The binder covered a largely nonpolar surface of the target, a high-potential iron-sulfur protein from unclassified Bdellovibrionales. This surface consisted mostly of loops, with a helical stretch along one side. All structures and binding effects described here were inferred by computation, not observed.

Target sequence: MKVTTRRNFFKQVFFYTSAGALTHLLVNSEAFAAEPMLIDMTGLKRKDAANKGCVTTAKSIGYVEDLAAAIKDPAAAKKASPSYMPHTDKAGHKAATQTCDTCMFYNYKKATPAQPTCMLIPACLVHAKGTCNSWAAKT

Starting binder, 81 residues: DYFRRMLRIMRRTFRPLFEELKKEGEPTPSEEYEREFERILEKAKTENPEEAFEELPEILANAPPDEAIILMARFVDALLS

Backbone model:
């Protein structure tokens, strides 16, 4: 009936354009792209393949979800993200301010309001107050 | 120079990941991802690096993680060499 046809057509629209080019080929271009979701470094709240891929990349670059917490407890941060290296002060940028939302790779589409995207972990959203070893100031 | 700074950081970020993948045997990205990658790389080389940097993460978000690392490393090397 028309309702079933509309659901099949809806499933075939490119909703996943930002998240699934290869998936689009396999599903005959009807899958809708889901918006990227916030990374879960524990993998306990998100067990999907996208989060697993994000976590693999995030661990390799020392990503942590909360810079302030990592400063307070570096051993826990290192356990959660083994490559994590504490920041040092940079000219004009105290270590404690070097969060994702101050990073040159954050909000790479320059959306207003800012979206918590990261060019280095493109399949997931990142925590605004997180950080990683590749943090760099805007400008 | 802003984009060159981004590329240097990306090279430092992804080179260790790429070298680890090479030890396991180099995976070959699918033809679709390679075709989209080449289009974006050409855009970055010619006149619109800003648009290329906005588009590259979108195709990498959809690629298997190992293929995304390879393509990221190739993008950086092509533009910094």
């Amino acid at each position: 009936m028309k309702v079933t046809t509309r659901r099949n057509f809806f499933k075939q629209v490119f909703f996943y354009t930002s998240a699934g080019a290869l998936t689009h080929l396999l599903v005959n271009s009807e899958a809708f792209a889901a918006e990227p979701m916030l990374i879960d470094m524990t993998g306990l709240k998100r067990k999907d393949a996208a989060n697993k891929g994000c976590v693999t990349t995030a661990k390799s670059i020392g990503y942590v979800e909360d810079l302030a917490a990592a400063i307070k407890d570096p051993a826990a941060a290192k356990k959660a993200s083994p490559s994590y290296m504490p920041h040092t002060d940079k000219a004009g940028h105290k270590a404690a301010t070097q969060t994702c939302d101050t990073c040159m790779f954050y909000n790479y589409k320059k959306a207003t309001p800012a979206q918590p995207t990261c060019m280095l972990i493109p399949a997931c959203l990142v925590h605004a107050k997180g950080t990683c070893n590749s943090w760099a100031a805007k400008t | 120079d802003y984009f060159r700074r981004m590329l240097r950081i990306m090279r430092r970020t992804f080179r260790p990941l790429f070298e680890e993948l090479k030890k396991e045997g180099e995976p070959t990205p699918s033809e679709e991802y390679e075709r989209e990658f080449e289009r974006i790389l050409e855009k970055a080389k010619t006149e619109n690096p800003e648009e290329a940097f906005e588009e590259l993460p979108e195709i990498l978000a959809n690629a298997p993680p190992d293929e995304a690392i390879i393509l990221m490393a190739r993008f950086v090397d092509a533009l910094l060499s």

The binder's first helix lay across target Met104, Phe105, Met119 and Leu120, reaching Ser60 and Ile61. Its third helix met target Tyr108, Lys109, Lys110, Met119, Pro122 and Ala123, and its fourth touched target Gly53.

## Trial 1: position 58

With tryptophan in place of Glu58, in the binder's third helix, the design ranked far worse than the start. The glutamate had packed against target Lys109 and formed a salt bridge with it. The variant had no reliable bound arrangement, possibly because a bulky, neutral ring could not replace that charge pairing.

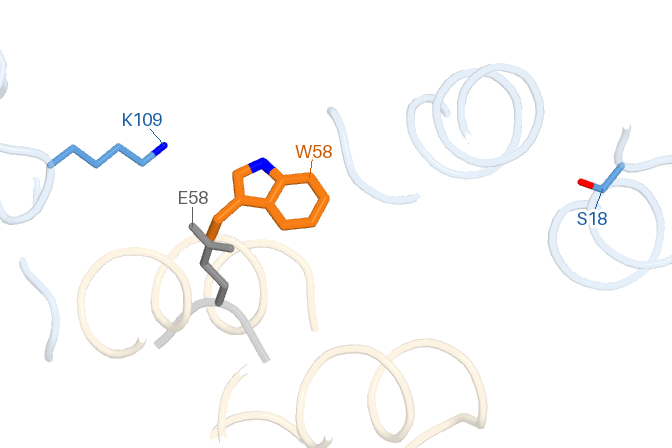
Tryptophan in place of Glu58 near target Ser18 and Lys109, with the old side chain gray, the new one orange and target residues blue. Here and below, any dashes link polar atoms that lie close in one sampled model; the text counts only contacts that most of the models share.

## Trial 2: positions 2 and 57

Glutamine in place of Tyr2, together with asparagine in place of Pro57, scored far below the start. Tyr2, in the first helix, had rested on target Met104, and Pro57, in the third, on target Tyr108 and Met119. Both mutations put polar amides at nonpolar contacts. No dependable complex emerged, and their effects could not be separated.

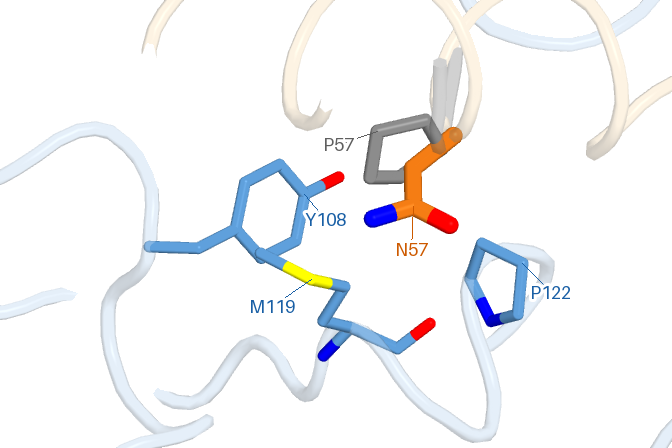
Asparagine in place of Pro57, overlaid on the earlier pose, with target Tyr108, Met119 and Pro122.

## Trial 3: positions 57 and 61

Asparagine in place of both Pro57 and Ala61 was predicted to bind far worse. These compact third-helix residues had fitted against target Tyr108 and Met119, and Pro122 and Ala123, respectively. The variant could not be placed with confidence. Burying amides without hydrogen-bond partners is costly, which may explain the loss.

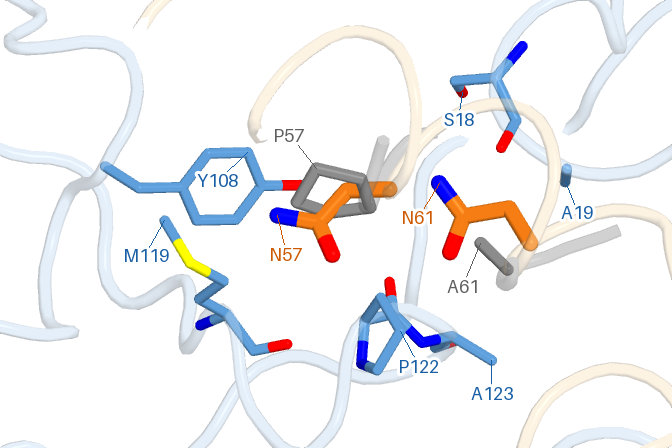
Asparagines in place of Pro57 and Ala61, overlaid on the earlier pose, with target Tyr108, Met119, Pro122 and Ala123.

## Trial 4: position 62

Predicted affinity decreased with phenylalanine in place of Asn62. Neither side chain at this third-helix position held a lasting contact with the target. The binder shifted, but the contacts did not explain the decline.

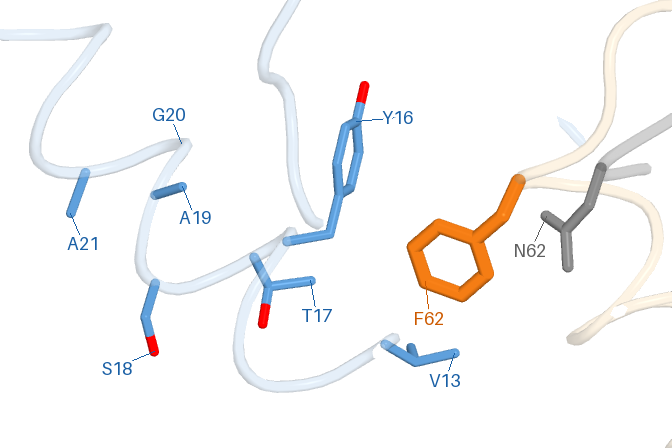
Phenylalanine in place of Asn62, with target Val13 and Tyr16 through Ala21.

## Trial 5: positions 57 and 62

Asparagine in place of Pro57 and glycine in place of Asn62 ranked far lower, leaving the binder's position uncertain. Only the proline had been in steady contact, with target Tyr108 and Met119. Every variant carrying Asn57 had fared badly, casting suspicion on it, but it was never tested alone. Glycine might also have loosened the helix.

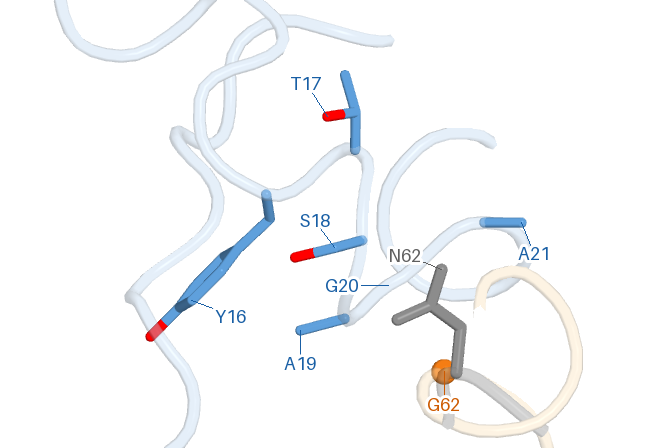
Glycine in place of Asn62, overlaid on the earlier pose, with target Tyr16 through Ala21.

## Trial 6: position 2

With leucine in place of Tyr2, the design scored far below the start. Where tyrosine had packed on target Met104, leucine only grazed Met104 and Lys138. The binder moved, and its Met6 lost contact with target Met119. Hydrophobicity alone seemed insufficient here, and the ring's reach and flat face probably mattered.

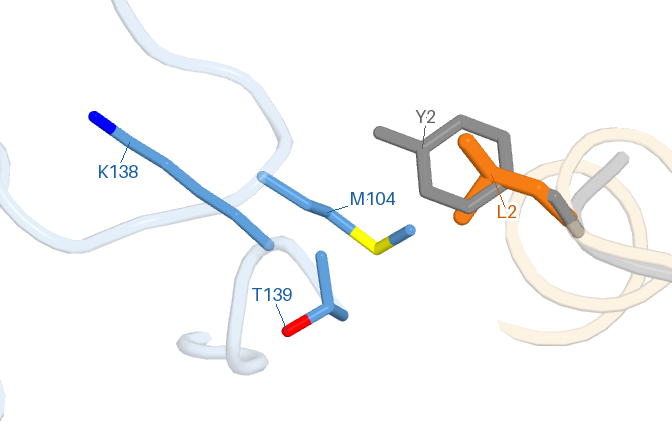
Leucine in place of Tyr2, with target Met104, Lys138 and Thr139.

## Trial 7: position 50

Tryptophan in place of Glu50, in the third helix, ranked far worse. A salt bridge to target Lys110 gave way to packing against that lysine. As the binder repositioned, its Pro57 gained target Pro122 and its Pro65 gained target Thr56, while its Met6 lost target Met119. The added contacts apparently did not make up for those lost.

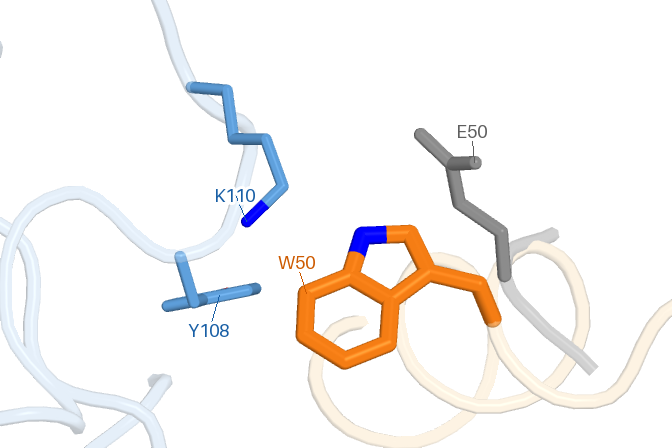
Tryptophan in place of Glu50, with the old binder overlaid on the new pose, beside target Tyr108 and Lys110.

## Trial 8: positions 6 and 60

Predicted affinity fell sharply with phenylalanine in place of Met6 and tyrosine in place of Leu60. Met6, in the first helix, had nestled among target Met104, Phe105 and Met119, while Leu60, in the third, had just brushed target Pro122. No trustworthy binding mode remained. Either rigid ring may have fitted poorly where a more adaptable chain had been.

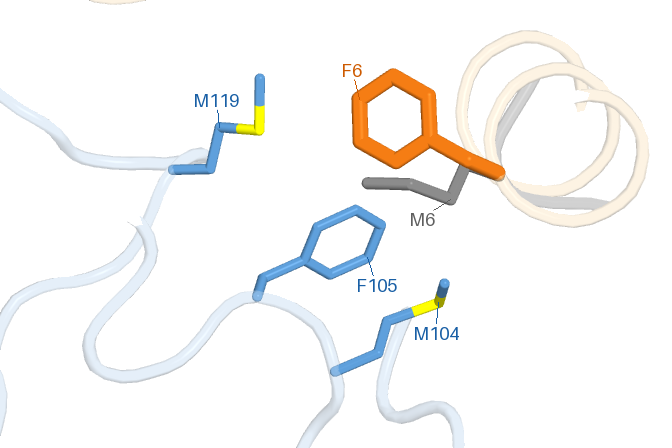
Phenylalanine in place of Met6, with target Met104, Phe105 and Met119.

## Trial 9: position 50

Lysine in place of Glu50 was predicted to bind far worse. The salt bridge with target Lys110 dwindled to a glancing contact, and the binder shifted, bringing its Tyr2 against target Lys138. Like charges may have repelled each other. Since neutral tryptophan also did badly, losing the acid was the simpler shared explanation.

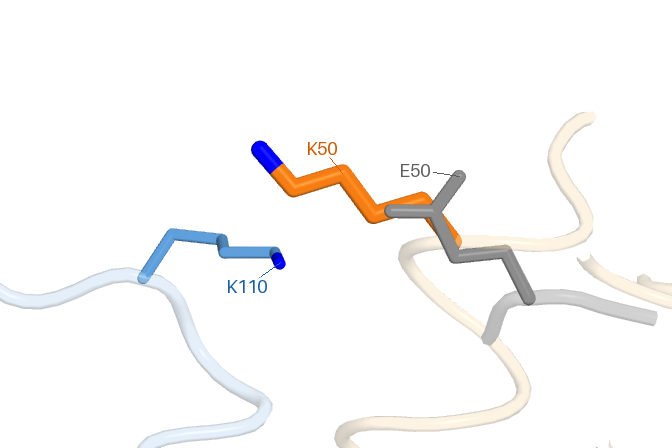
Lysine in place of Glu50, with target Lys110.

## Trial 10: positions 6 and 10

Tyrosine in place of Met6, combined with valine in place of Met10, ranked far lower. Both first-helix methionines had packed on target Phe105 and Met119, with Met6 also reaching Met104. The variant yielded no convincing complex. A stiff ring and a short, branched chain may have been unable to follow this surface as flexible methionines could.

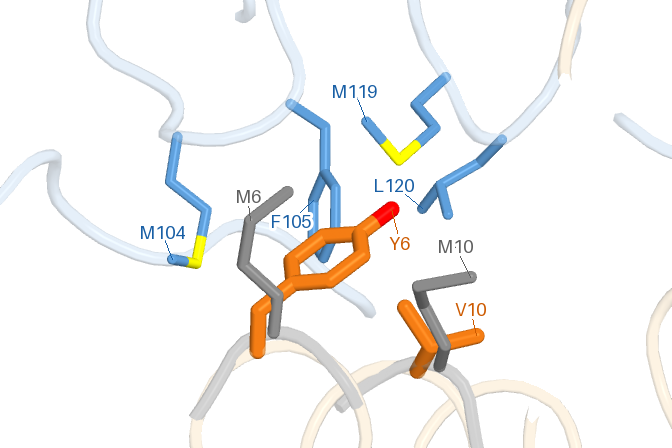
Tyrosine in place of Met6 and valine in place of Met10, overlaid on the earlier pose, with target Met104, Phe105, Met119 and Leu120.

## Trial 11: positions 6 and 61

With phenylalanine in place of Met6 and leucine in place of Ala61, the design scored far below the start and could not be reliably positioned. The mutations added bulk where Met6 had met target Met104, Phe105 and Met119, and where Ala61 had met target Pro122 and Ala123. Crowding at either site was plausible.

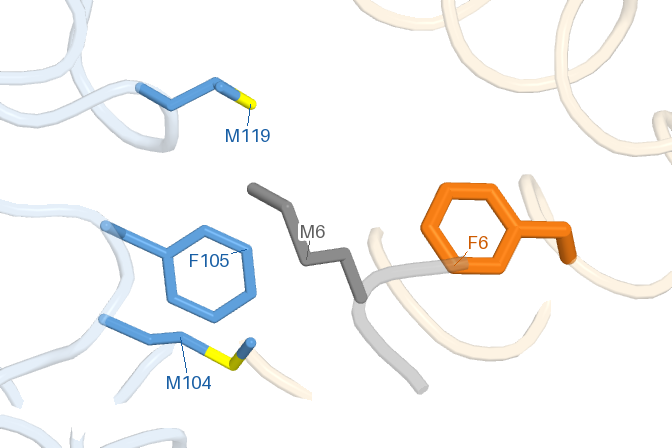
Phenylalanine in place of Met6, overlaid on the earlier pose, with target Met104, Phe105 and Met119.

## Trial 12: position 60

Phenylalanine in place of Leu60 ranked worse. Leucine's faint contact with target Pro122 disappeared as the binder shifted, and the ring found no steady partner. A larger side chain thus added no packing, perhaps because it could not settle beside the proline.

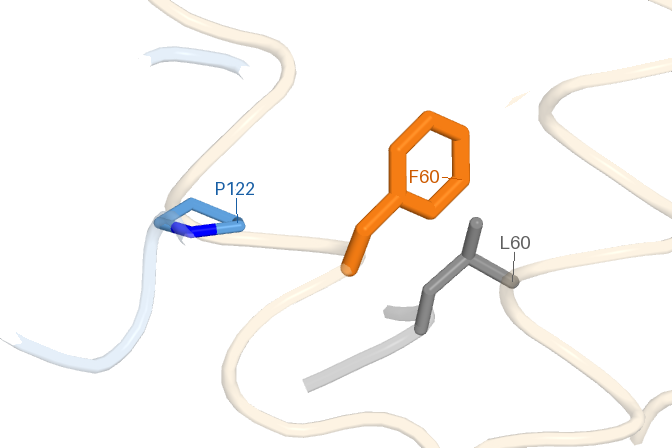
Phenylalanine in place of Leu60, with target Pro122.

## Trial 13: positions 14 and 61

Serine in place of Phe14 and valine in place of Ala61 were together predicted to bind far worse, with no well-defined complex. Serine removed the first-helix ring that had covered target Leu120, and valine added branching beside target Pro122 and Ala123. Either could have been responsible. The starting sequence remained the best design so far.

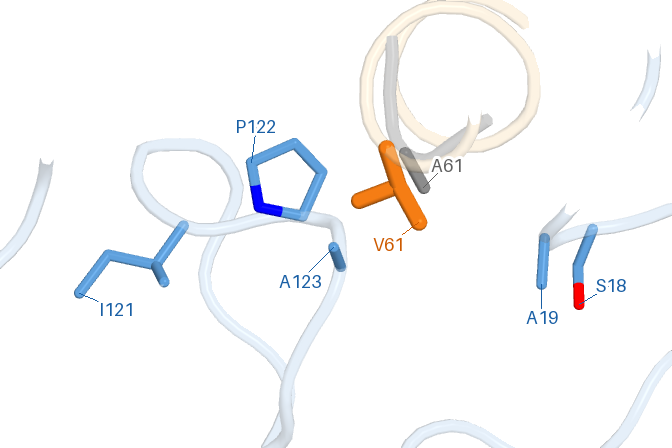
Valine in place of Ala61, overlaid on the earlier pose, with target Ser18, Ala19, Ile121, Pro122 and Ala123.

## Trial 14: positions 60 and 65

With alanine in place of Leu60 and glutamine in place of Pro65, the design scored above the start. Alanine packed on target Pro122, which leucine had only skimmed. Glutamine, in the fourth helix, kept proline's packing on target Gly53 and added hydrogen bonds to the Gly53 backbone and to target Thr57.

The binder also shifted: its Thr13 gained target Leu120, its Leu17 gained target Thr57, and its Glu58 formed a hydrogen bond with target Tyr108. The smaller residue may have allowed closer seating while the amide anchored the edge, although neither mutation was tested alone. Both were carried forward.

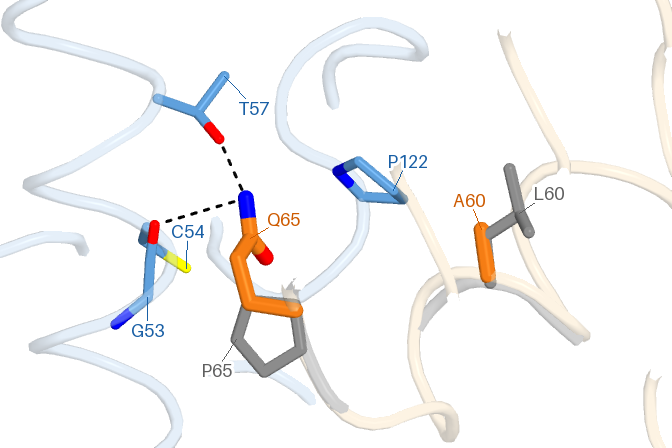
Alanine in place of Leu60 and glutamine in place of Pro65, with the old binder overlaid on the new pose, beside target Gly53, Cys54, Thr57 and Pro122.

## Trial 15: position 13

Valine in place of Thr13, in the first helix, ranked higher than the best design so far. Threonine had packed on target Leu120 and hydrogen-bonded to target Ser134. Valine, similar in shape but with a methyl replacing the hydroxyl, gave up that bond and packed on both Ile61 and Leu120 of the target.

Elsewhere, binder Leu17 lost target Ser60, and binder Glu58 lost its bond to target Tyr108. A nonpolar fit between two aliphatic residues appeared to outweigh these losses. Val13 was kept alongside Ala60 and Gln65.

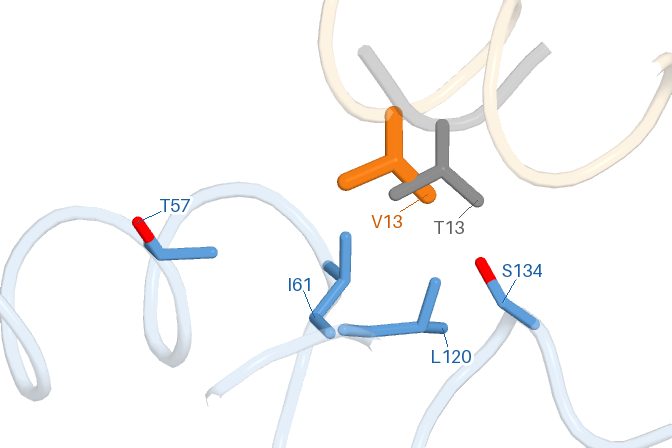
Valine in place of Thr13, with target Thr57, Ile61, Leu120 and Ser134.

## Trial 16: position 2

Glutamine in place of Tyr2 scored below the best design so far. It still packed on target Met104 and added a hydrogen bond to target Thr139, but binder Arg5 lost its packing on Met104. As with leucine earlier, the result suggested that the aromatic ring supported this end of the interface better.

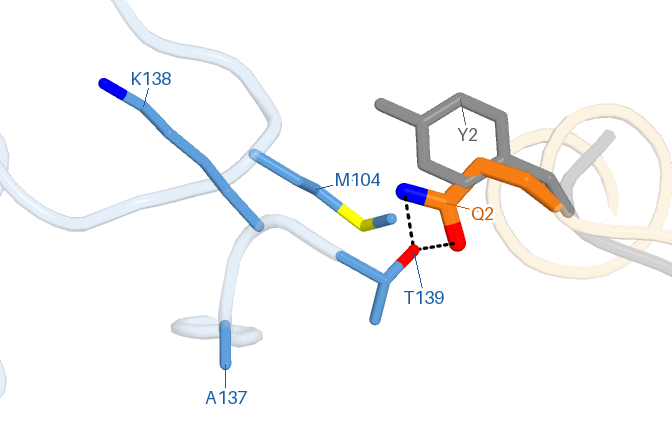
Glutamine in place of Tyr2, with target Met104, Ala137, Lys138 and Thr139.

## Trial 17: position 14

Predicted affinity decreased with leucine in place of Phe14. Phenylalanine had packed on target Leu120, whereas leucine made no consistent contact, and the binder moved. The smaller side chain probably lacked the reach to cover Leu120.

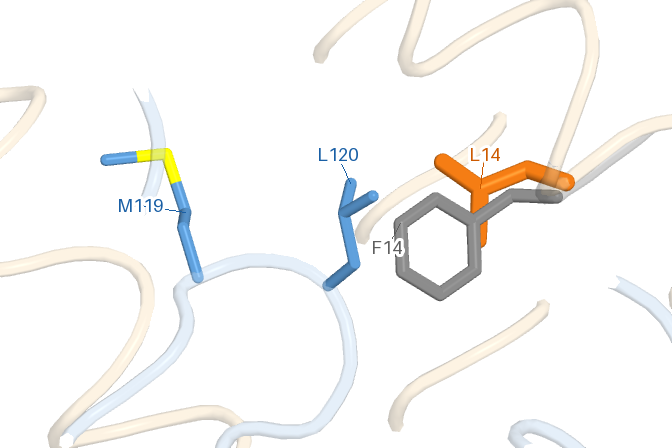
Leucine in place of Phe14, with target Met119 and Leu120.

## Trial 18: positions 58 and 60

Aspartate in place of Glu58 and glycine in place of Ala60 ranked far worse than the best design so far. In the shifted complex, aspartate kept the salt bridge to target Lys109 but not the packing against it. Glycine only brushed target Pro122 and Ala123, where alanine had packed on Pro122. Both mutations removed carbon from the interface, and both residues favor helices less, so either may have contributed.

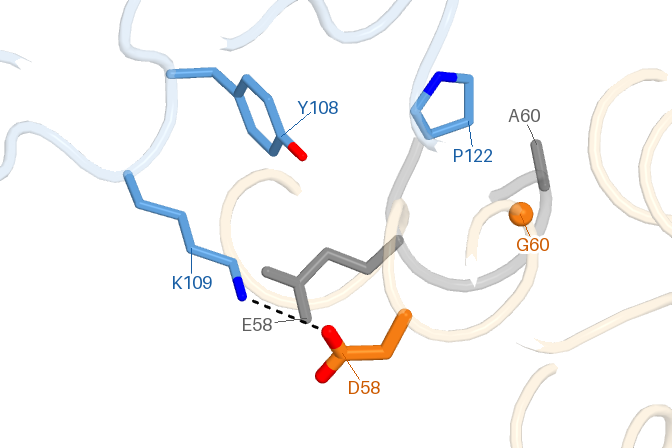
Aspartate in place of Glu58 and glycine in place of Ala60, with target Tyr108, Lys109 and Pro122.

## Trial 19: position 63

With isoleucine in place of Ala63, the design scored far below the best design so far. The alanine, in the loop between the third and fourth helices, had made no steady target contact, yet the variant had no credible placement. The contacts offered no explanation, though a branched side chain might have disturbed the loop.

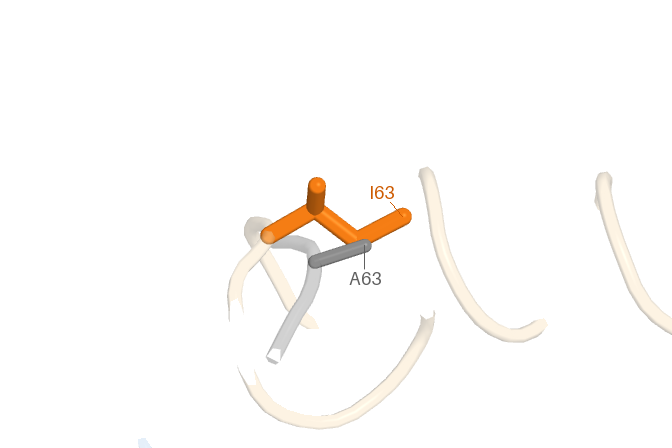
Isoleucine in place of Ala63, overlaid on the earlier pose, with no target residue close enough to draw.

## The final design

The best design overall came from trial 15 and carried Val13, Ala60 and Gln65. It ranked far better than the start, and its interface was predicted with confidence.

Final sequence: DYFRRMLRIMRRVFRPLFEELKKEGEPTPSEEYEREFERILEKAKTENPEEAFEELPEIAANAPQDEAIILMARFVDALLS

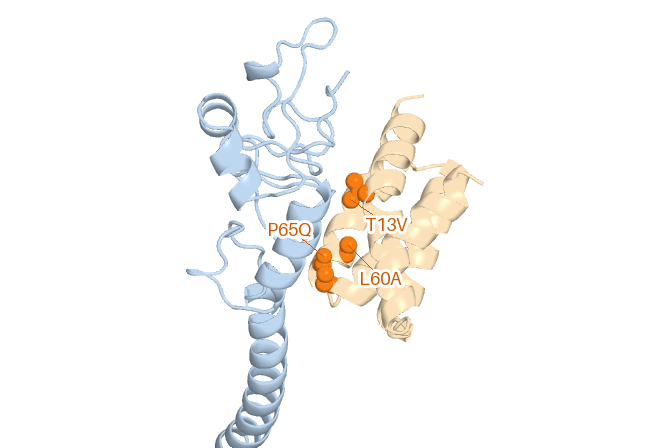
The whole final complex, with the target pale blue, the binder pale orange and the side chains that differ from the start as orange spheres.

## What the predictions favored

The predictions favored a nonpolar first-helix face, with binder Met6, Ile9 and Met10 over target Phe105, and both methionines reaching target Met119. Aromatic rings were preferred at binder position 2, against target Met104, and position 14, against target Leu120. At position 13, valine between target Ile61 and Leu120 was favored over a hydrogen-bonding threonine.

Along the third helix, binder Phe53 and Pro57 covered target Met119, with the proline also meeting target Tyr108. Alanines at positions 60 and 61 fitted against target Pro122. The favored polar contacts were binder Glu58 with target Lys109, and binder Gln65 with target Gly53 and Thr57. Glutamate was also preferred at position 50 in the starting design, although its salt bridge to target Lys110 was not among the final contacts.

The predictions argued against replacing either glutamate with tryptophan, reversing the charge at position 50, or adding hydrophobic bulk at positions 60, 62 and 63. Rings at position 6, valine at 10, asparagine at 57, glycine at 60 and larger residues at 61 also looked unfavorable, but each was tested only alongside another mutation.